User: I have a nanobody and its target, a bacterial uroporphyrinogen decarboxylase (URO-D) domain-containing protein. Both are numbered sequentially along the chain shown, so these are not standard antibody numbers.
Target: MSWDVSLYKFTRRYSNIQEIPGVEQPYPPGPLSEVQTAVSDVFPGTNWNAPVWGIYDSEFGSIEFNVGKDDLVPSLALHVRASNAIVGGILRLCERLGCQAIDISDSSFLDQCEHPAAGLERWREYRDQVIERLGANCFKLFCFESLYALGIESRQ
Starting nanobody: QVQLVESGGGLVQAGGSLRLSCTASGRTSNILKMAWFRQAPGKEREFLATVAWGNGSTYYMDSVKGRFTISRDKGKNTVYLQMDSLKPEDTAVYYCTAWDPGQYLRTYWGQGTQVTVSS
Where does the nanobody sit?

Model: In the modelled complex, all three CDRs touch the target. CDR1 and CDR2 lie over the target's I17 and Q18, on a helix, and its 102–107 stretch. CDR3 reaches the target's Y8 and F10, the loop around I20–P26, and D70, P74 and S75. The site mixes greasy patches with polar groups and exposed backbone. Everything here, structures and effects alike, comes from computation; no experiment has checked it.

User: Start with A52F/Q103M, one mutation in CDR2 and one in CDR3. What happens?

Model: This variant is predicted to diminish binding strongly, so the template stays unchanged. In the template, A52 only grazes the target's I17, Q18 and S107, while Q103 lies against P74 and its backbone hydrogen-bonds to S75. The model can't place either new side chain reliably. F52 is much bulkier than alanine and may crowd the site, but the pair doesn't show which mutation does the damage.

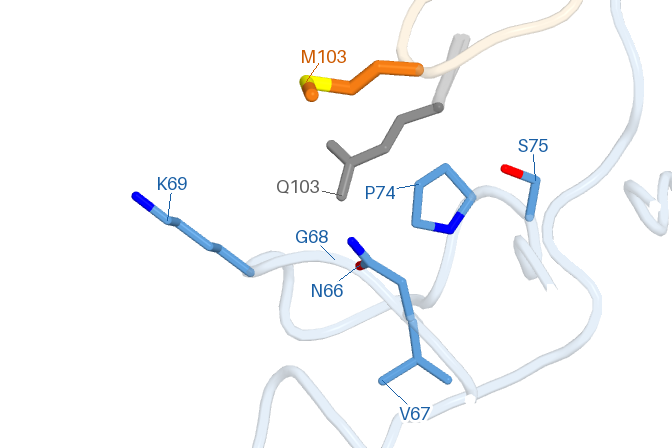
Q103M laid onto the earlier design's pose, with the old side chain in gray, the new one in orange and the target's N66, V67, G68, K69, P74 and S75 in blue. Dashes in these pictures mark polar contacts in a single prediction; a bond that most other predictions lack is treated as absent in the text.

User: And N30G, in CDR1?

Model: The predicted effect is negative, and N30 stays. Its side chain rests against the target's I104. Glycine has no side chain to offer there, which probably costs that contact, although the variant's own pose is too uncertain to confirm it.

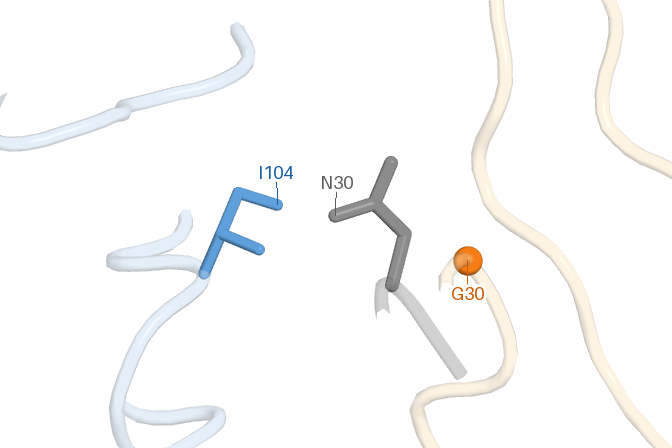
N30G beside the target's I104.

User: What does T50L do in CDR2?

Model: T50L is predicted to be very harmful, so T50 is kept. This threonine packs against the target's Q18. Leucine is larger and has no hydroxyl group, so it is probably a poorer neighbour for a polar glutamine. The new contacts can't be read with confidence.

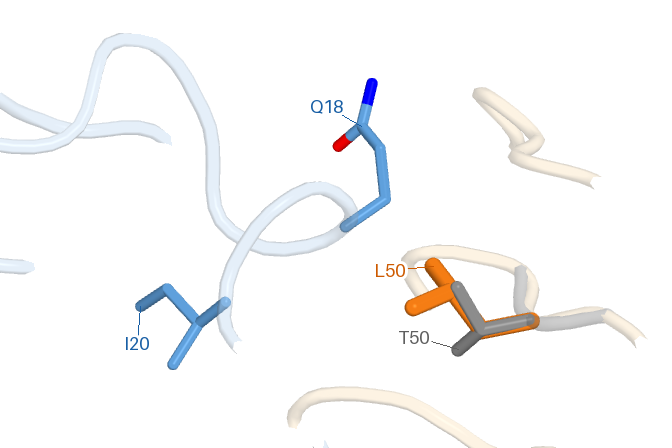
T50L laid onto the earlier design's pose, near the target's Q18 and I20.

User: Next is L32P, in CDR1.

Model: Binding is predicted to drop sharply, and the template keeps L32. That leucine packs on the target's I17, I102 and I104, and its backbone hydrogen-bonds to S107. Proline is likely to fill the greasy patch less well than leucine's longer, flexible side chain. Where P32 itself would settle is unclear.

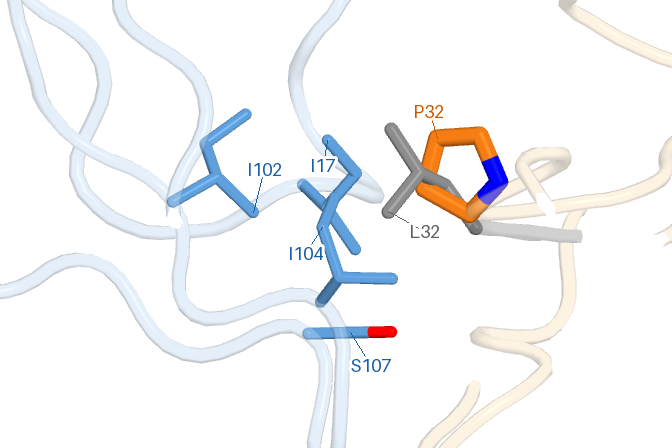
L32P facing the target's I17, I102, I104 and S107.

User: How about G102F, in CDR3?

Model: It is predicted to be highly harmful; G102 remains. The glycine contributes a backbone hydrogen bond to the target's Y8. Adding a large aromatic ring where there was no side chain may prevent the loop from coming as close, but F102 has no dependable modelled position.

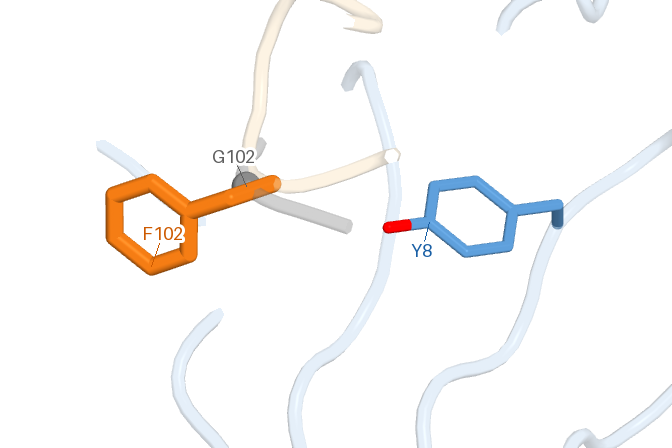
G102F laid onto the earlier design's pose, next to the target's Y8.

User: Now K33V/N55K, which spans CDR1 and CDR2.

Model: The pair is predicted to diminish binding, so neither mutation is carried forward. K33 packs on the target's I17 and its side chain hydrogen-bonds to the backbone of I20. N55 shares a backbone-to-backbone hydrogen bond with D106. Valine can't make a side-chain hydrogen bond, so the loss of K33's link is a plausible cause. N55K could matter too, and the uncertain pose doesn't separate them.

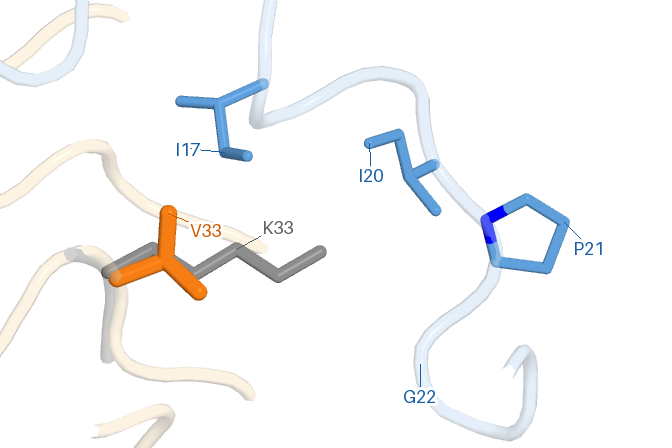
K33V near the target's I17, I20, P21 and G22.

User: What if N55 changes alone, as N55D?

Model: The predicted effect is again negative, and N55 stays in the template. The backbone link to the target's D106 is the contact at stake. Aspartate brings a negative charge close to another aspartate, so repulsion is a reasonable guess, though the model doesn't settle on a clear position for D55.

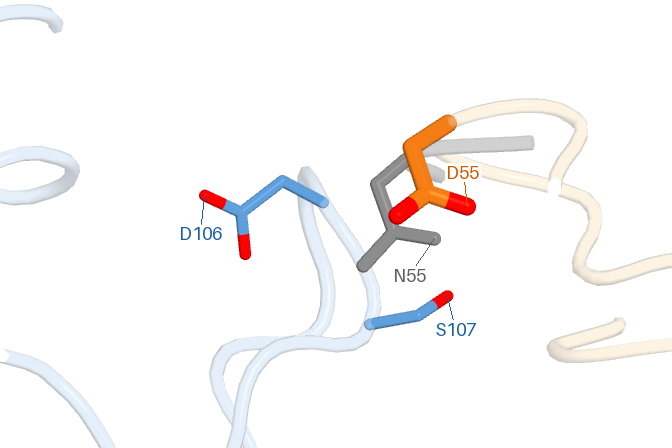
N55D beside the target's D106 and S107.

User: Let's go back to position 103, this time with Q103P alone.

Model: Q103P is predicted to boost binding by a large margin, and it becomes the new template. P103 keeps what Q103 had: packing on the target's P74 and a backbone hydrogen bond to S75. Elsewhere, the binder's T107 gains a hydrogen bond to the backbone of the target's G22. Proline's rigid ring may help hold the loop in a shape that already suits the site, but the contacts alone don't account for so large an effect.

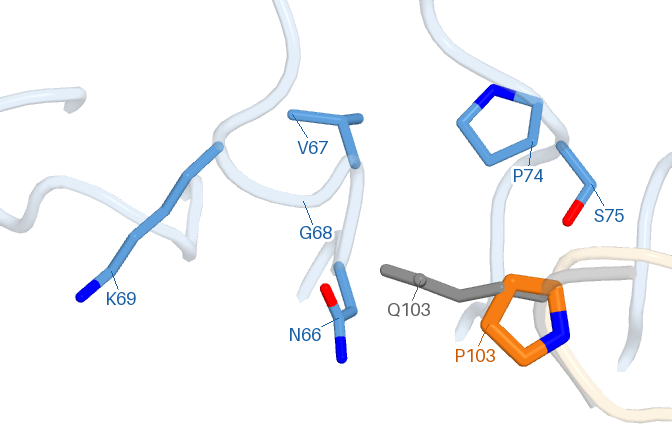
Q103P near the target's N66, V67, G68, K69, P74 and S75.

User: With P103 in place, what does Y104R do?

Model: This one is predicted to be harmful, so Y104 stays. The tyrosine hydrogen-bonds to the target's D70 and packs on P74. Arginine keeps the packing and forms a salt bridge with D70, yet W99 of the binder loses its contact with the target's F10. The added charge pairing doesn't seem to make up for losing the aromatic ring.

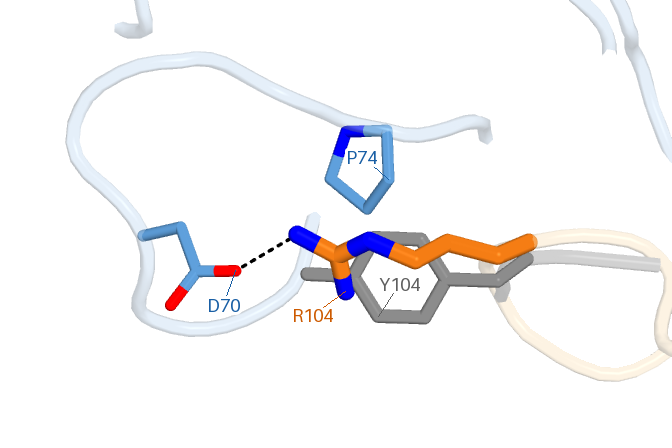
Y104R beside the target's D70 and P74.

User: And P101Y, nearby in CDR3?

Model: Binding is predicted to fall strongly, and P101 is retained. Y101 itself still packs on the target's I104 and keeps the backbone hydrogen bond to Y8. The losses are around it: N30 and L32 no longer pack on I104, and P103 leaves P74. N55 does gain packing on D106. The larger side chain probably pushes its neighbours out of place.

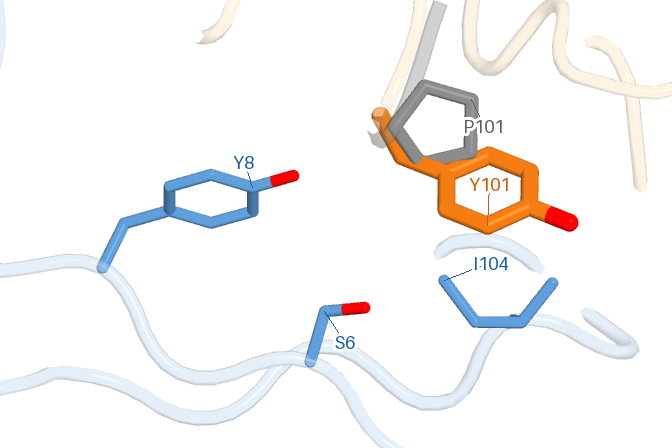
P101Y near the target's S6, Y8 and I104.

User: What about W99R, which swaps a large aromatic for a charged side chain?

Model: The predicted effect is positive, and R99 joins P103 in the template. W99 packs on the target's F10, I17 and I20 and hydrogen-bonds to the backbone of G22. R99 gives up that packing and instead hydrogen-bonds to the backbone of P21 and E24. N30 and L32 lose their packing on I104, while L32 gains S107 and N55 gains D106. A long, polar side chain seems well suited to the exposed backbone in this loop.

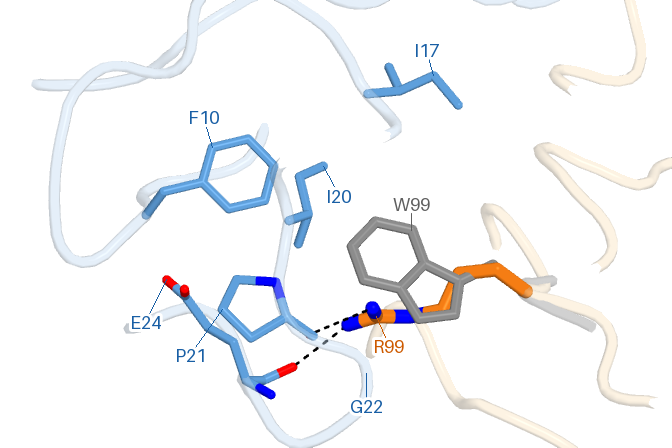
W99R facing the target's F10, I17, I20, P21, G22 and E24.

User: On that template, how does L32K/T58D fare?

Model: The variant is predicted to be severely harmful, and the template doesn't change. L32 packs on the target's I17, I102 and S107 and keeps its backbone hydrogen bond to S107, whereas T58 only brushes Q18. A charged lysine is a poor match for the two isoleucines, which makes L32K the likelier culprit, but T58D isn't tested separately. Neither new residue is placed with confidence.

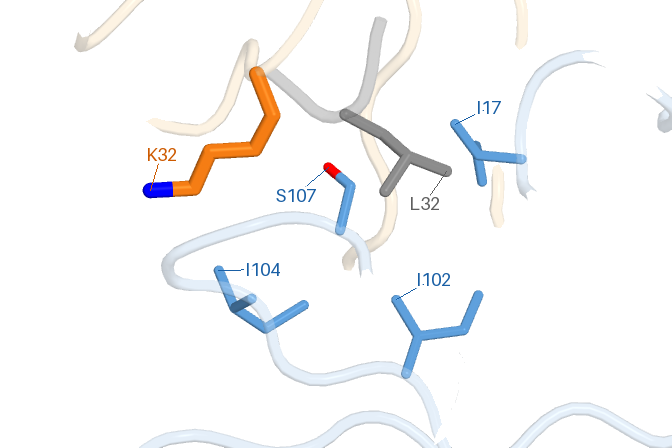
L32K near the target's I17, I102, I104 and S107.

User: Now S57N/P101A, combining CDR2 and CDR3.

Model: Together they are predicted to be helpful, and both enter the template. The contacts don't explain why. S57 loses its backbone and side-chain hydrogen bonds to the target's Q18, leaving N57 with only a glancing touch. A101 keeps the backbone hydrogen bond to Y8 but drops the packing on I104. A52's packing on I17 and T107's bond to G22 also go. The one gain is a hydrogen bond from N55's side chain to the backbone of S107. Neither mutation can be credited alone.

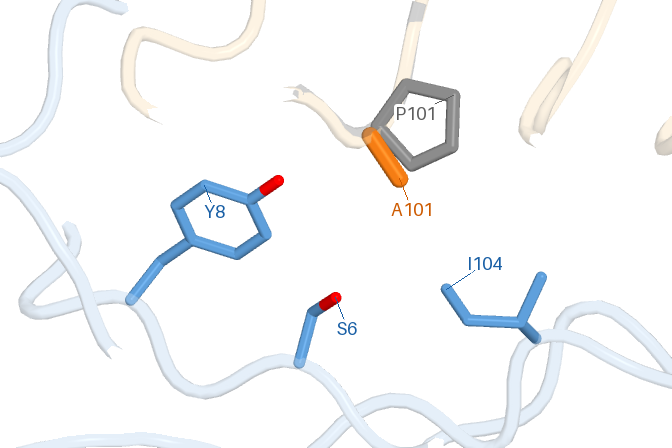
P101A near the target's S6, Y8 and I104.

User: What does S29F/N30G do, with both mutations in CDR1?

Model: It is predicted to be harmless, with essentially no change, so the template stands. S29 and N30 both barely meet the target's I104 by this point. F29 does no more than S29, and G30 has no lasting contact. With so little at stake in either place, a flat result is unsurprising.

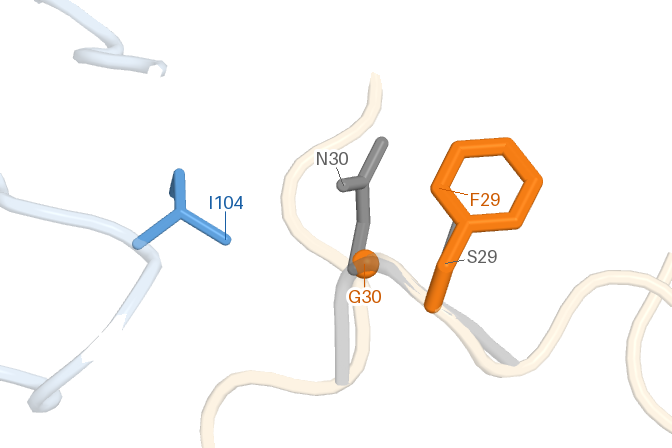
S29F and N30G near the target's I104.

User: And S29F/R106T?

Model: No real change is predicted here either, and the template is kept. F29 still only skims the target's I104, and position 106 in CDR3 has no steady contact before or after the mutation. Neither swap alters the interface much.

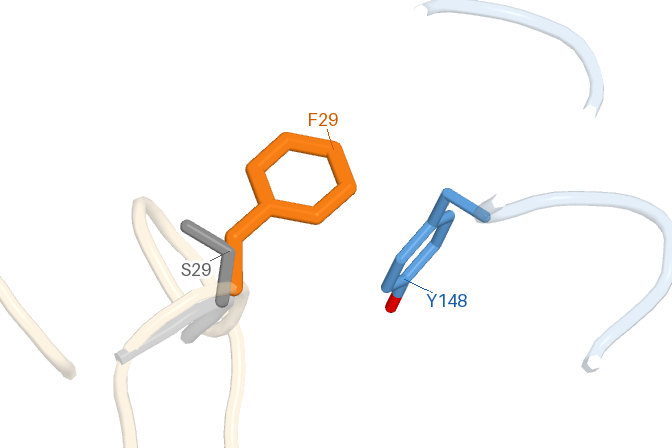
S29F shown with the target's Y148.

User: How does S29F/D100H compare?

Model: The predicted effect is neutral, so neither mutation is adopted. F29 now packs on the target's Q156, while H100 loses the faint touch that D100 has with Y8. The new aromatic contact brings no clear benefit in this pair.

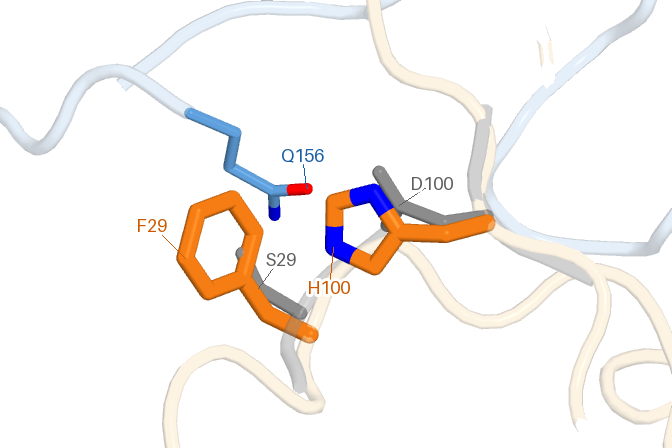
S29F and D100H near the target's Q156.

User: So which design comes out on top?

Model: The template carrying S57N/W99R/P101A/Q103P does, and it is predicted to bind far better than the starting nanobody.
Best design: QVQLVESGGGLVQAGGSLRLSCTASGRTSNILKMAWFRQAPGKEREFLATVAWGNGNTYYMDSVKGRFTISRDKGKNTVYLQMDSLKPEDTAVYYCTARDAGPYLRTYWGQGTQVTVSS

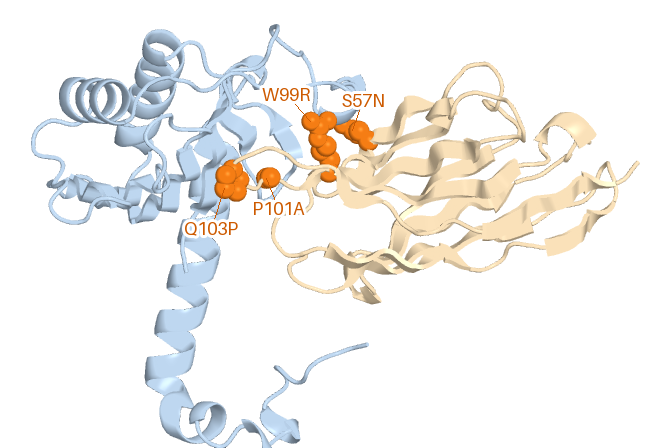
The whole complex, with the target in pale blue, the nanobody in pale orange and the side chains that differ from the start as orange spheres.

User: What does this target want from a binder?

Model: The predictions favor a greasy, flexible side chain at position 32, against the target's I102 and beside S107. Proline there is strongly harmful, and so is lysine, though lysine is only tried alongside T58D. Position 50 suits a small, polar threonine against Q18, not leucine. K33 is worth keeping for its hydrogen bonds to the backbone of I17 and I20, although its replacement is tested only in a pair. At N55, avoid aspartate near D106.

CDR3 carries much of the interface. Position 99 favors a long side chain that can hydrogen-bond to the backbone of P21 and E24, as arginine does. Position 101 should stay compact: tyrosine is strongly harmful, while alanine is accepted in a helpful pair. G102 should stay free of a bulky side chain so its backbone can meet Y8. Proline is the clear preference at 103, by P74 and S75, and position 104 favors tyrosine over arginine, even with D70 close by. L105, packed on Y8, F10 and P26, is never varied, but its contacts argue for keeping it greasy.

Position 29 offers little leverage in the pairs tried. The broader caution is that a new contact, even a salt bridge, doesn't guarantee a predicted gain if it costs a well-fitted side chain or disturbs its neighbours.